# An antibody Fv against a Lentzea N-acetyltransferase

Our target is an N-acetyltransferase from Lentzea: MGFMRITNNEAESRYEAHEDDELVGFLDYRRVGESVLLVHTESLREGRGIGSKLAEFALHDLENDKVTVTCPFVKRYLEKHPDPRVTVR

Our starting Fv, numbered sequentially along each chain: VH: QVQLVQSGAEVKKPGSSVKVSCKASGGRIRLLVISWVRQAPGQGLEWMGWIYRLLDNLNYAQKFQGRVIITADESSNTAYMELNSLKSEDTAVYYCAKAGYFSSSRGGGDWELVMDIWGQGTMVTVSS VL: DIVLTQTPLSLPVSLGDQASISCRSSQSLLNSYGDNSLHWYLQKPGQSPKLLIYKASNRYSGVPDRFSGSGSGTDFTLKISRVEAEDLGVYFCSQFNDNYTWTFGAGTKLELK

Co-folded model of the target and the binder:
Amino acid sequence: MGFMRITNNEAESRYEAHEDDELVGFLDYRRVGESVLLVHTESLREGRGIGSKLAEFALHDLENDKVTVTCPFVKRYLEKHPDPRVTVR
Amino acid sequence: QVQLVQSGAEVKKPGSSVKVSCKASGGRIRLLVISWVRQAPGQGLEWMGWIYRLLDNLNYAQKFQGRVIITADESSNTAYMELNSLKSEDTAVYYCAKAGYFSSSRGGGDWELVMDIWGQGTMVTVSS
Amino acid sequence: DIVLTQTPLSLPVSLGDQASISCRSSQSLLNSYGDNSLHWYLQKPGQSPKLLIYKASNRYSGVPDRFSGSGSGTDFTLKISRVEAEDLGVYFCSQFNDNYTWTFGAGTKLELK
């Protein structure tokens, strides 16, 4: 019934997950110079894998950028899904 | 730089099934919205369905509900469209297409999918 | 179901002519973000469709500026300022809706007189 979508909300500097018209999670980032910092993940619906989908989408969308991860959630995601091109701090 | 390469032409008997493949390069199929469109000879375009494996989205046109099965296999980086119970009117060129996300001019929240990269097409002939 | 009605179905032209193709939607295509979910494709003989215009008026990458799209709501127009031989083929309008489905217009064949 409901379809999930993930978009890059550049005005708010975050990736957003919606189910139909309802925001169900987001991944905040910050652009600093030529780098993108992934700083905070929030899932508004538990047990749906929203945070992991946000991380996977964002890391793909940013594949040609320098990415630094400070977000605890994305750090845990990377332990399970290594991505050698990102810097973890 | 995504490219979509489809399987070759097929000739089928009425009542049988066809499974057309769509192999992606320059991108992972799991992360692509793949849509299927057909075109009967001399006719217009008819949308069949789409799949997005990352988000577990799958949608079929009402006309094809119950006859079409759309899947995507990450290990082969290939999407598939299977059409069952073929009839002569199913004779057509079948296209896969990648739909891209094009953001709103206002920013954020808008999810507009536009088919921007198309495969070369697969002719399926159903002859009785 | 959103129905797209294209006119004319056939448009004979001479090279260098200006051409205009209409697409009318049975429902408004203007979304809450202020964008019209109406897109234009060209299918040249023997080829796959190619995206020309997305969201009513935005040219896709590599599309010449002689192509322009306009309109809002239910009435949309594709214009070609000076038709070239490579522009011949069938033009389709298309929409993507809130039920996450596509529909297409029946097509307009741009052909030489």
């Amino acid at each position: 019934m409901g379809f999930m979508r993930i978009t890059n909300n550049e005005a708010e500097s975050r990736y957003e997950a919606h189910e139909d018209d309802e925001l169900v999670g987001f991944l905040d980032y910050r652009r600093v110079g030529e780098s993108v910092l992934l700083v905070h993940t929030e899932s508004l619906r538990e047990g749906r894998g929203i945070g992991s989908k946000l991380a996977e989408f964002a890391l793909h969308d940013l594949e040609n950028d320098k990415v630094t991860v400070t977000c605890p959630f994305v750090k845990r995601y990377l332990e399970k899904h290594p991505d050698p091109r990102v810097t973890v701090r | 730089q995504v490219q979509l390469v489809q399987s070759g032409a097929e000739v089928k008997k009425p009542g049988s099934s066809v499974k057309v493949s769509c192999k992606a390069s320059g991108g992972r199929i799991r992360l692509l919205v793949i849509s299927w469109v057909r075109q009967a000879p001399g006719q217009g375009l008819e949308w069949m369905g789409w799949i997005y494996r990352l988000l577990d989205n799958l949608n079929y046109a009402q006309k094809f509900q119950g006859r079409v099965i759309i899947t995507a296999d990450e290990s082969s980086n290939t999407a598939y469209m299977e059409l069952n119970s073929l009839k002569s009117e199913d004779t057509a060129v079948y296209y896969c297409a990648k739909a891209g996300y094009f953001s709103s001019s206002r920013g954020g929240g808008d999810w507009e999918l536009v088919m921007d990269i198309w495969g070369q097409g697969t002719m399926v002939t159903v002859s009785s | 179901d959103i129905v797209l009605t294209q006119t004319p179905l056939s448009l004979p032209v001479s090279l260098g002519d200006q051409a205009s193709i209409s697409c009318r939607s049975s429902q408004s295509l203007l979304n809450s973000y202020g964008d019209n979910s109406l897109h234009w494709y060209l299918q040249k003989p023997g080829q796959s469709p190619k995206l020309l215009i997305y969201k009513a008026s935005n040219r896709y990458s590599g599309v010449p500026d002689r192509f322009s799209g306009s309109g809002s709501g239910t009435d949309f127009t594709l214009k070609i300022s000076r038709v070239e031989a490579e522009d011949l083929g069938v033009y389709f309008c298309s929409q993507f809706n809130d039920n996450y489905t596509w529909t297409f217009g029946a097509g307009t064949k741009l052909e030489l007189k």

Every structure and binding effect here is a computed prediction, and none has been measured.

## The heavy-chain loops

In round one, the heavy-chain L54F+N57E+D110K variant is predicted to lose affinity. The larger ring at 54 adds target I6 to its contacts with K53, E56 and F57. But N57 was hydrogen-bonded to the backbone of target M4, and glutamate, normally unable to donate such a bond, keeps only the contact with target F3. Position 110 stays peripheral. The binder also shifts, moving the salt bridge of heavy-chain R28 from target E56 to E63. We cannot single out one cause, and we keep the starting design.

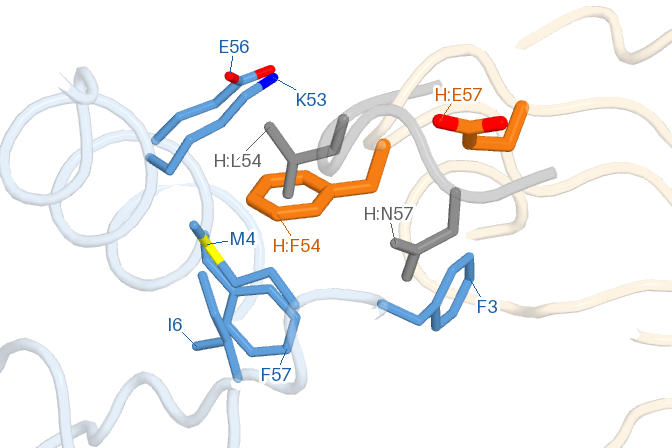
Heavy-chain L54F+N57E beside target F3, M4, I6, K53, E56 and F57, with old side chains gray, new ones orange and target residues blue. Only one of the repeated predictions is pictured each time, with dashes for its possible hydrogen bonds; the discussion ignores those that don't recur across predictions.

Relative to that design, heavy-chain G107S in round two makes the Fv a better predicted binder. The glycine, in CDR-H3, had no lasting contact, and serine only grazes target N8, N9 and A11. Look at the neighbors, though: heavy-chain Y101 now meets target R5, and heavy-chain R106 lies against target E10, with a hydrogen bond between their backbones. Serine is less flexible than glycine, so it may steady the loop in a useful shape. This becomes the parent sequence.

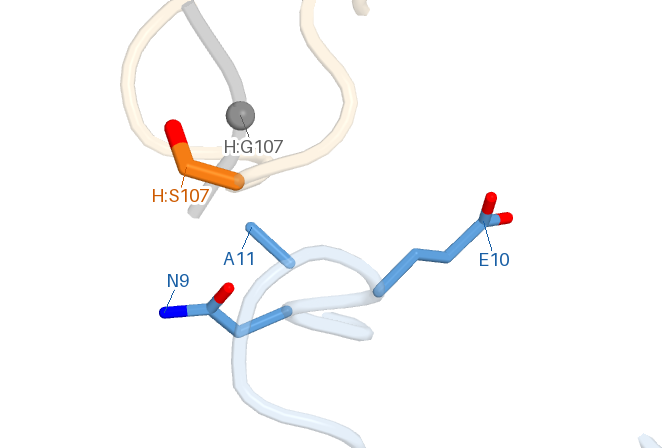
Heavy-chain G107S near target N9, E10 and A11.

In round three, the complex with heavy-chain L55V+N57Y+Y101D is expected to bind far less tightly than the parent sequence. It has no reliable modelled structure, so we can only ask what was disturbed. L55 nestled among target M4, R5, I6 and K53, N57 bonded to the M4 backbone, and Y101 touched R5. Shorter valine may not reach as far, and tyrosine may not reproduce the amide's bond. We set the variant aside.

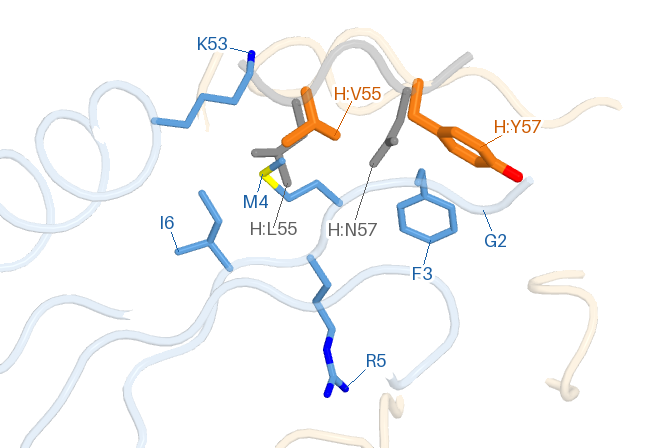
Heavy-chain L55V+N57Y with target F3, M4, R5, I6 and K53.

Round four, heavy-chain R28N+Y52W, seems to hurt predicted binding badly and is dropped. Tryptophan at 52 makes fuller contact with target F57 than tyrosine did, but the short, neutral asparagine gives up R28's salt bridge to target E56. Farther off, heavy-chain Y101 leaves target R5, and heavy-chain R106 loses its backbone bonds to target E10 and A11. A local gain can come with losses across the interface.

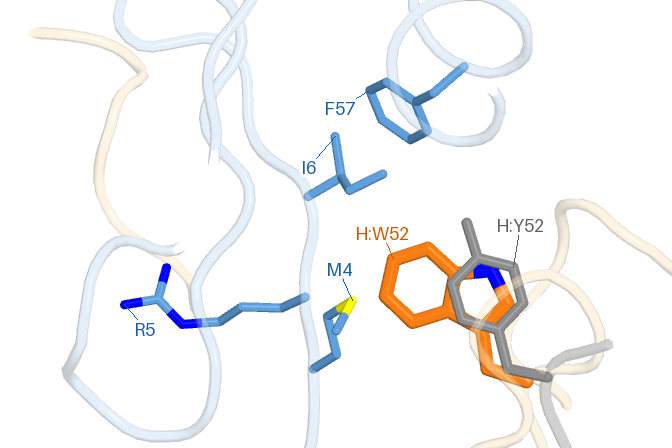
Heavy-chain Y52W with target M4, R5, I6 and F57.

## The target's E10 loop and helix

Round five compares heavy-chain S105P with the parent sequence, and its computed binding is worse. Neither serine nor proline holds a contact here. Yet the next residue, R106, loses its packing against target E10 and its backbone bonds to E10 and A11. Proline restricts the backbone, and plausibly bends this stretch away from the target loop. Serine stays.

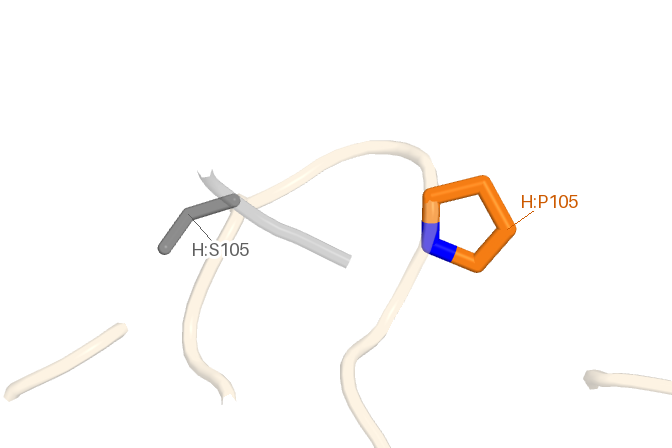
Heavy-chain S105P, with the old binder laid onto the new pose and no target residue near enough to draw.

In round six, we change the binder by heavy-chain R30N+R106Q. What follows for predicted binding is severe impairment, and the Fv can no longer be placed with confidence. Each arginine lay against a target glutamate and formed a salt bridge, R30 with E56 on the helix and R106 with E10 in the loop. Neutral amides cannot replace that charge pairing, though we cannot say which loss matters more. Both arginines stay.

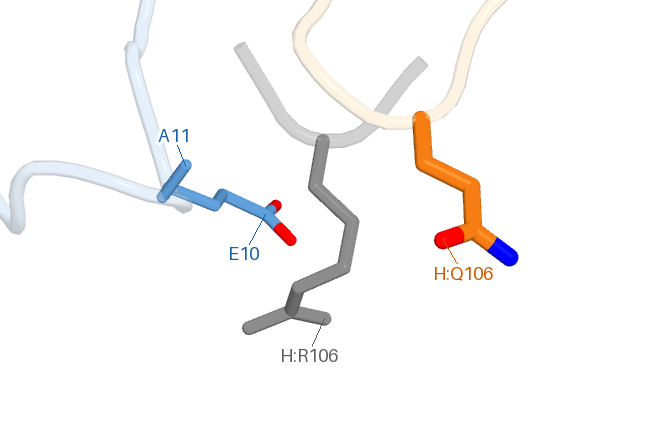
Heavy-chain R106Q beside target E10 and A11.

Round seven's variant, heavy-chain L54F alone, is predicted to lose a great deal of affinity. The leucine rested against target K53, E56 and F57, with a backbone hydrogen bond to K53. Phenylalanine yields no trustworthy arrangement this time, although the ring fitted against those residues in round one. The contacts do not explain it, and the parent sequence stands.

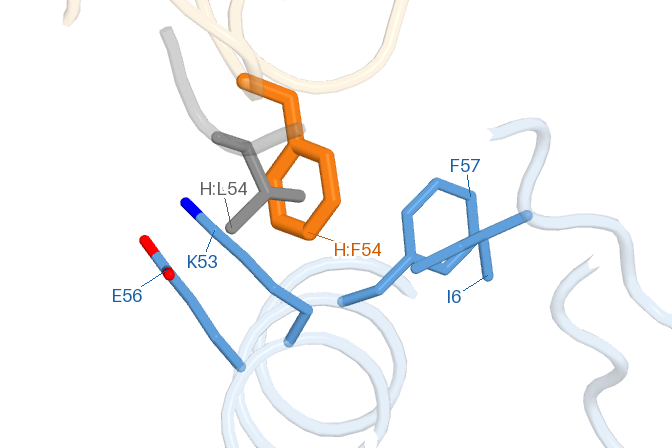
Heavy-chain L54F with target I6, K53, E56 and F57.

Relative to the parent sequence, heavy-chain L31E+N59Y in round eight makes a much poorer predicted binder, with no dependable model of the complex. L31 lay against target E56 and H60, so a glutamate there would put negative charge beside negative charge. That is a reasonable suspect, but tyrosine also adds bulk where N59 met target F3. We keep neither.

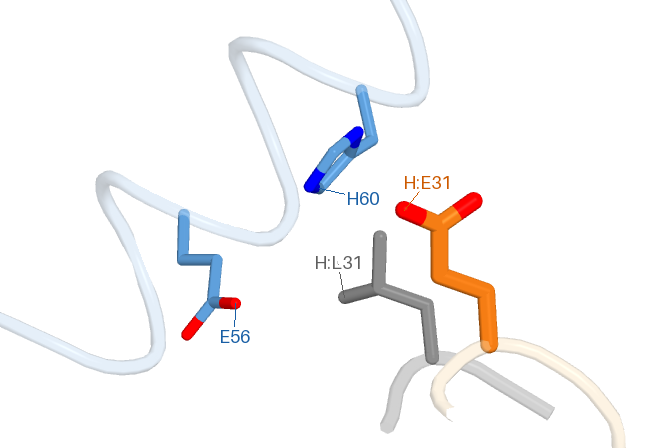
Heavy-chain L31E beside target E56 and H60.

## Along the target's N-terminal segment

In round nine, the complex with heavy-chain Y101D+S103G is expected to bind more tightly than the parent sequence. Aspartate gives up the tyrosine's contact with target R5 and just brushes T7, while position 103 makes no steady contact before or after. Around them, CDR-H3 rearranges. S105 takes over packing and backbone bonding to target E10 from R106, and G109 gains a backbone bond to target R5, although light-chain Y100 loses its bond to target D20. The benefit probably lies in loop shape, and we carry both mutations forward. Notice that Y101D was also part of round three: a combination's result need not apply to each member.

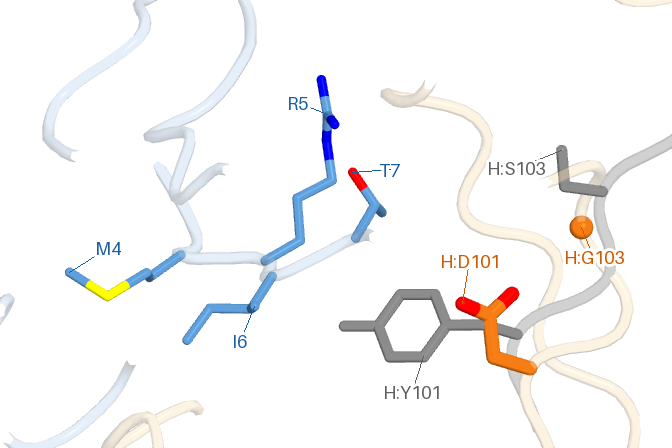
Heavy-chain Y101D+S103G with target M4, R5, I6 and T7.

Round ten, heavy-chain N57R+G108D, seems very harmful to predicted binding and gives no convincing complex. Arginine replaces the compact amide that touched target F3 and bonded to the M4 backbone. Aspartate adds bulk and charge where glycine skimmed target T7 and N9. Either could upset the fit, and we discard both.

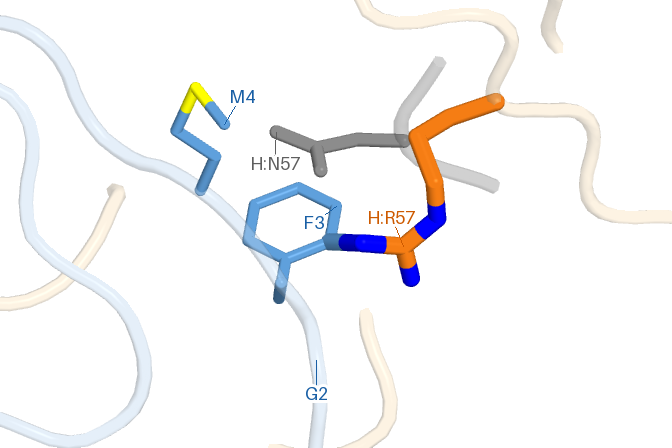
Heavy-chain N57R with target G2, F3 and M4.

Round eleven sets heavy-chain N59F against the parent sequence, and its modelled binding is worse. You might expect a ring to suit the neighboring target F3. But asparagine already touches F3, and phenylalanine adds no new partner. The contacts offer no clear reason for the decline, and we keep N59.

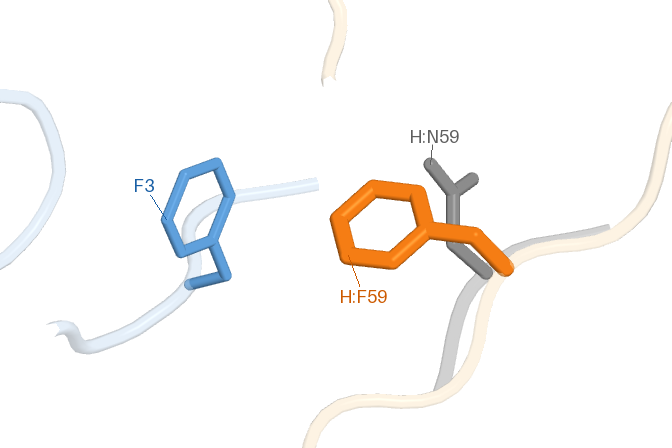
Heavy-chain N59F beside target F3.

In round twelve, the binder receives heavy-chain L55Y+N59Y+W111Q. The predicted result is a steep loss of binding, with the placement left uncertain. Tyrosines replace L55, among target M4, R5, I6 and K53, and N59, beside target F3, possibly crowding both sites. Glutamine removes the broad tryptophan ring that lay against target R5, a surface well suited to arginine. The parent sequence stays.

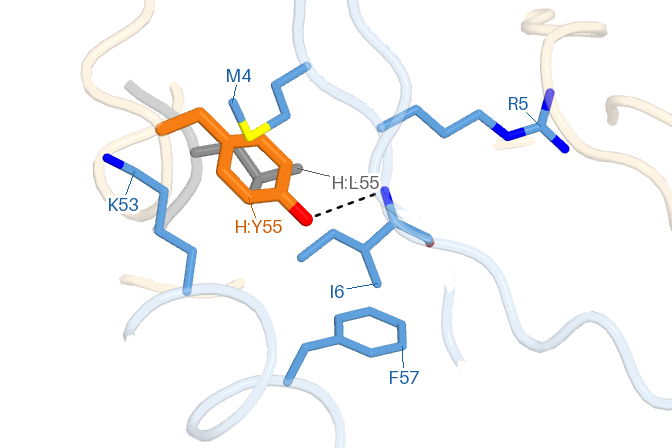
Heavy-chain L55Y with target M4, R5, I6, K53 and F57.

Round thirteen's heavy-chain S105P+D110Y+L113F variant is predicted to lose affinity and is not kept. S105 now lies against target E10, bonding through both backbone and side chain. Proline has neither a hydroxyl nor a backbone NH, and only grazes target N8 and E10. Y110 merely brushes target R5, F113 finds no partner, and heavy-chain G109 loses a backbone bond to target T7. This echoes round five, although the mutations are not separated here.

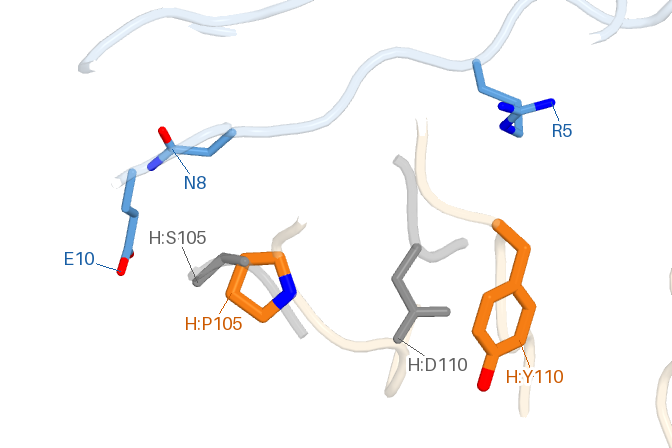
Heavy-chain S105P+D110Y with target R5, N8 and E10.

## Between the target's helix and F3

Relative to the parent sequence, heavy-chain L31F+L54F+N57Q in round fourteen makes a better predicted binder. F31 keeps the contacts with target E56 and H60. F54 adds target I6 while holding K53, E56 and F57. Q57, still an amide, preserves the bond to the target M4 backbone and now rests against M4 as well as F3. There are costs: heavy-chain R28 loses its bridge to target E56, heavy-chain R30 packs less against E56 and nears the like-charged K53, and heavy-chain L55 leaves target R5. All three mutations go forward. Since L54F alone fared so poorly in an earlier parent sequence, its value apparently depends on its surroundings.

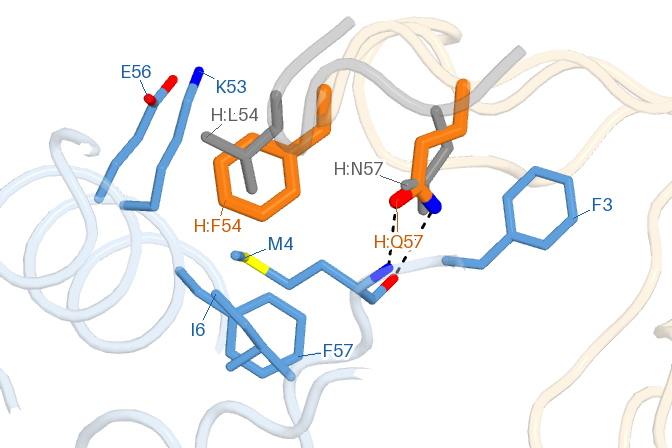
Heavy-chain L54F+N57Q with target F3, M4, I6, K53, E56 and F57.

In round fifteen, the complex with heavy-chain F54Y+L55I plus light-chain Y33Q is expected to bind far less tightly than the parent sequence. Y54 keeps the ring's contacts and adds a bond to the target K53 backbone. But I55, branched closer to its backbone than leucine, trades target M4 and K53 for F3, and light-chain Q33 loses a faint contact with target R5. The binder shifts. CDR-H3 gains bonds to R5, including a salt bridge from D101, while heavy-chain Q57 lets go of target M4 and N59 of F3. The new bonds apparently cannot compensate, and we drop the variant.

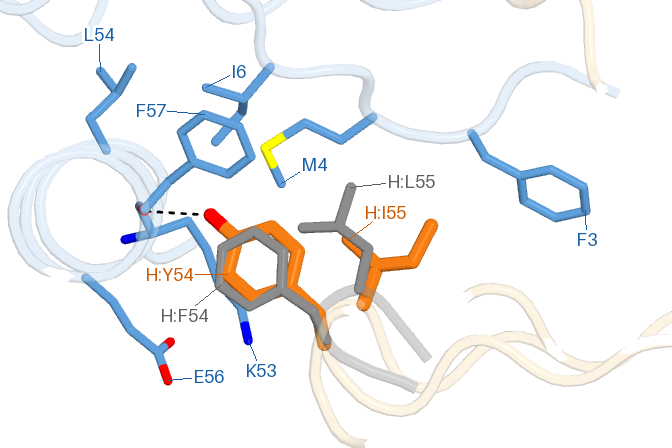
Heavy-chain F54Y+L55I with target F3, M4, I6, K53, E56 and F57.

Round sixteen, heavy-chain Y52F plus light-chain Y100I, seems to hurt predicted binding. Heavy-chain 52 loses only a marginal contact with target F57. Light-chain Y100 was doing two jobs, its ring against target F3 and a hydrogen bond to target R5, and isoleucine does neither. Heavy-chain N59 also leaves F3, and S105 loses its backbone bond to target E10. The light-chain mutation is the likelier cause, but we retain both tyrosines.

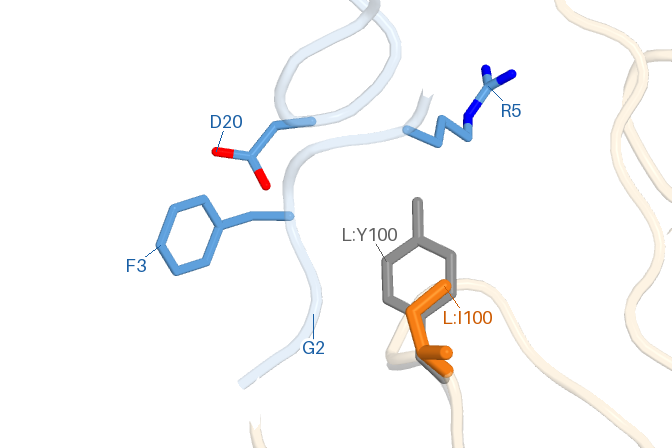
Light-chain Y100I with target G2, F3, R5 and D20.

Round seventeen compares heavy-chain W50F+F54W+N59I with the parent sequence, and its computed binding is far worse. The smaller ring at 50 no longer reaches target F3, though I59 still does. W54 covers the same target residues as F54, but exchanges the backbone bond to K53 for a bond to E56. Light-chain Y100 also loses its bond to target R5. A weaker hold around F3 may contribute, and none of these mutations is kept.

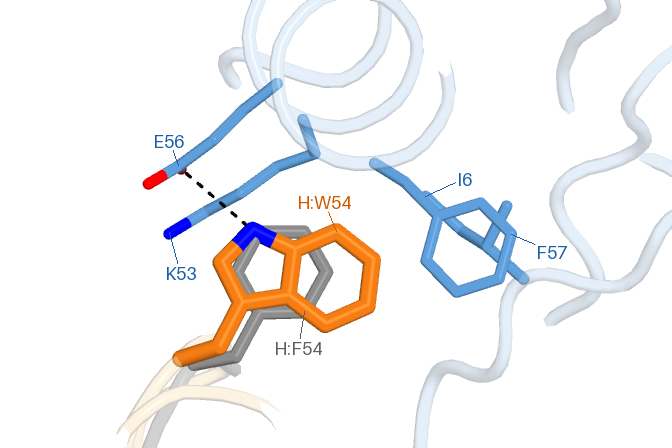
Heavy-chain F54W with target I6, K53, E56 and F57.

## What this target wants from a binder

The best design comes from round fourteen and carries heavy-chain L31F+L54F+N57Q+Y101D+S103G+G107S. Its modelled interface is confident, and it is predicted to bind far better than the start.

Here is its sequence: VH: QVQLVQSGAEVKKPGSSVKVSCKASGGRIRFLVISWVRQAPGQGLEWMGWIYRFLDQLNYAQKFQGRVIITADESSNTAYMELNSLKSEDTAVYYCAKAGDFGSSRSGGDWELVMDIWGQGTMVTVSS VL: DIVLTQTPLSLPVSLGDQASISCRSSQSLLNSYGDNSLHWYLQKPGQSPKLLIYKASNRYSGVPDRFSGSGSGTDFTLKISRVEAEDLGVYFCSQFNDNYTWTFGAGTKLELK

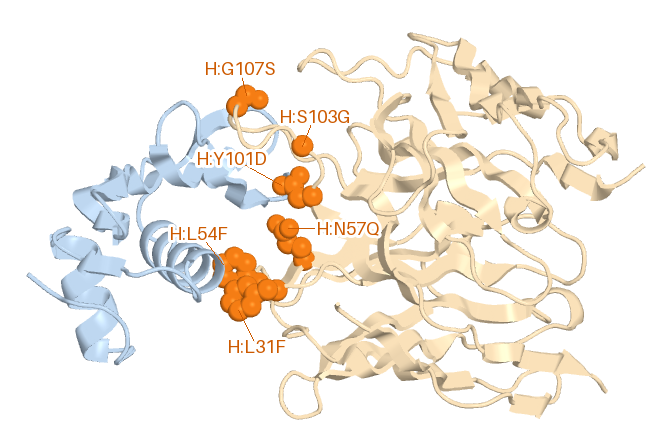
The whole final complex, with the target pale blue, the binder pale orange and side chains that differ from the start as orange spheres.

Along the target's N-terminal segment, the predictions favor aromatic surfaces: heavy-chain W50 and light-chain Y100 against F3, and heavy-chain W111 against R5. They favor neutral amides at heavy-chain 57, bonding to the target M4 backbone, and at 59, beside F3. Leucine at heavy-chain 55 spans target M4 and K53.

On the target's helix, they favor arginine at heavy-chain 30 to pair with E56, and hydrophobic side chains at heavy-chain 31 and 54 to cover K53, E56, F57 and H60. Phenylalanines there are supported only as a set with Q57.

At target E10, they favor heavy-chain S105 for hydrogen bonding and R106 for charge pairing, with G109 in the same loop bonding to target R5. Heavy-chain D101, G103 and S107 probably help by shaping that loop.

The predictions argue against proline at heavy-chain 105 and phenylalanine at 59. With less certainty, since these mutations came in groups, they also discourage charge at heavy-chain 31 or 57, replacing L55, neutralizing R30 and R106, and shrinking the rings that meet target F3 and R5.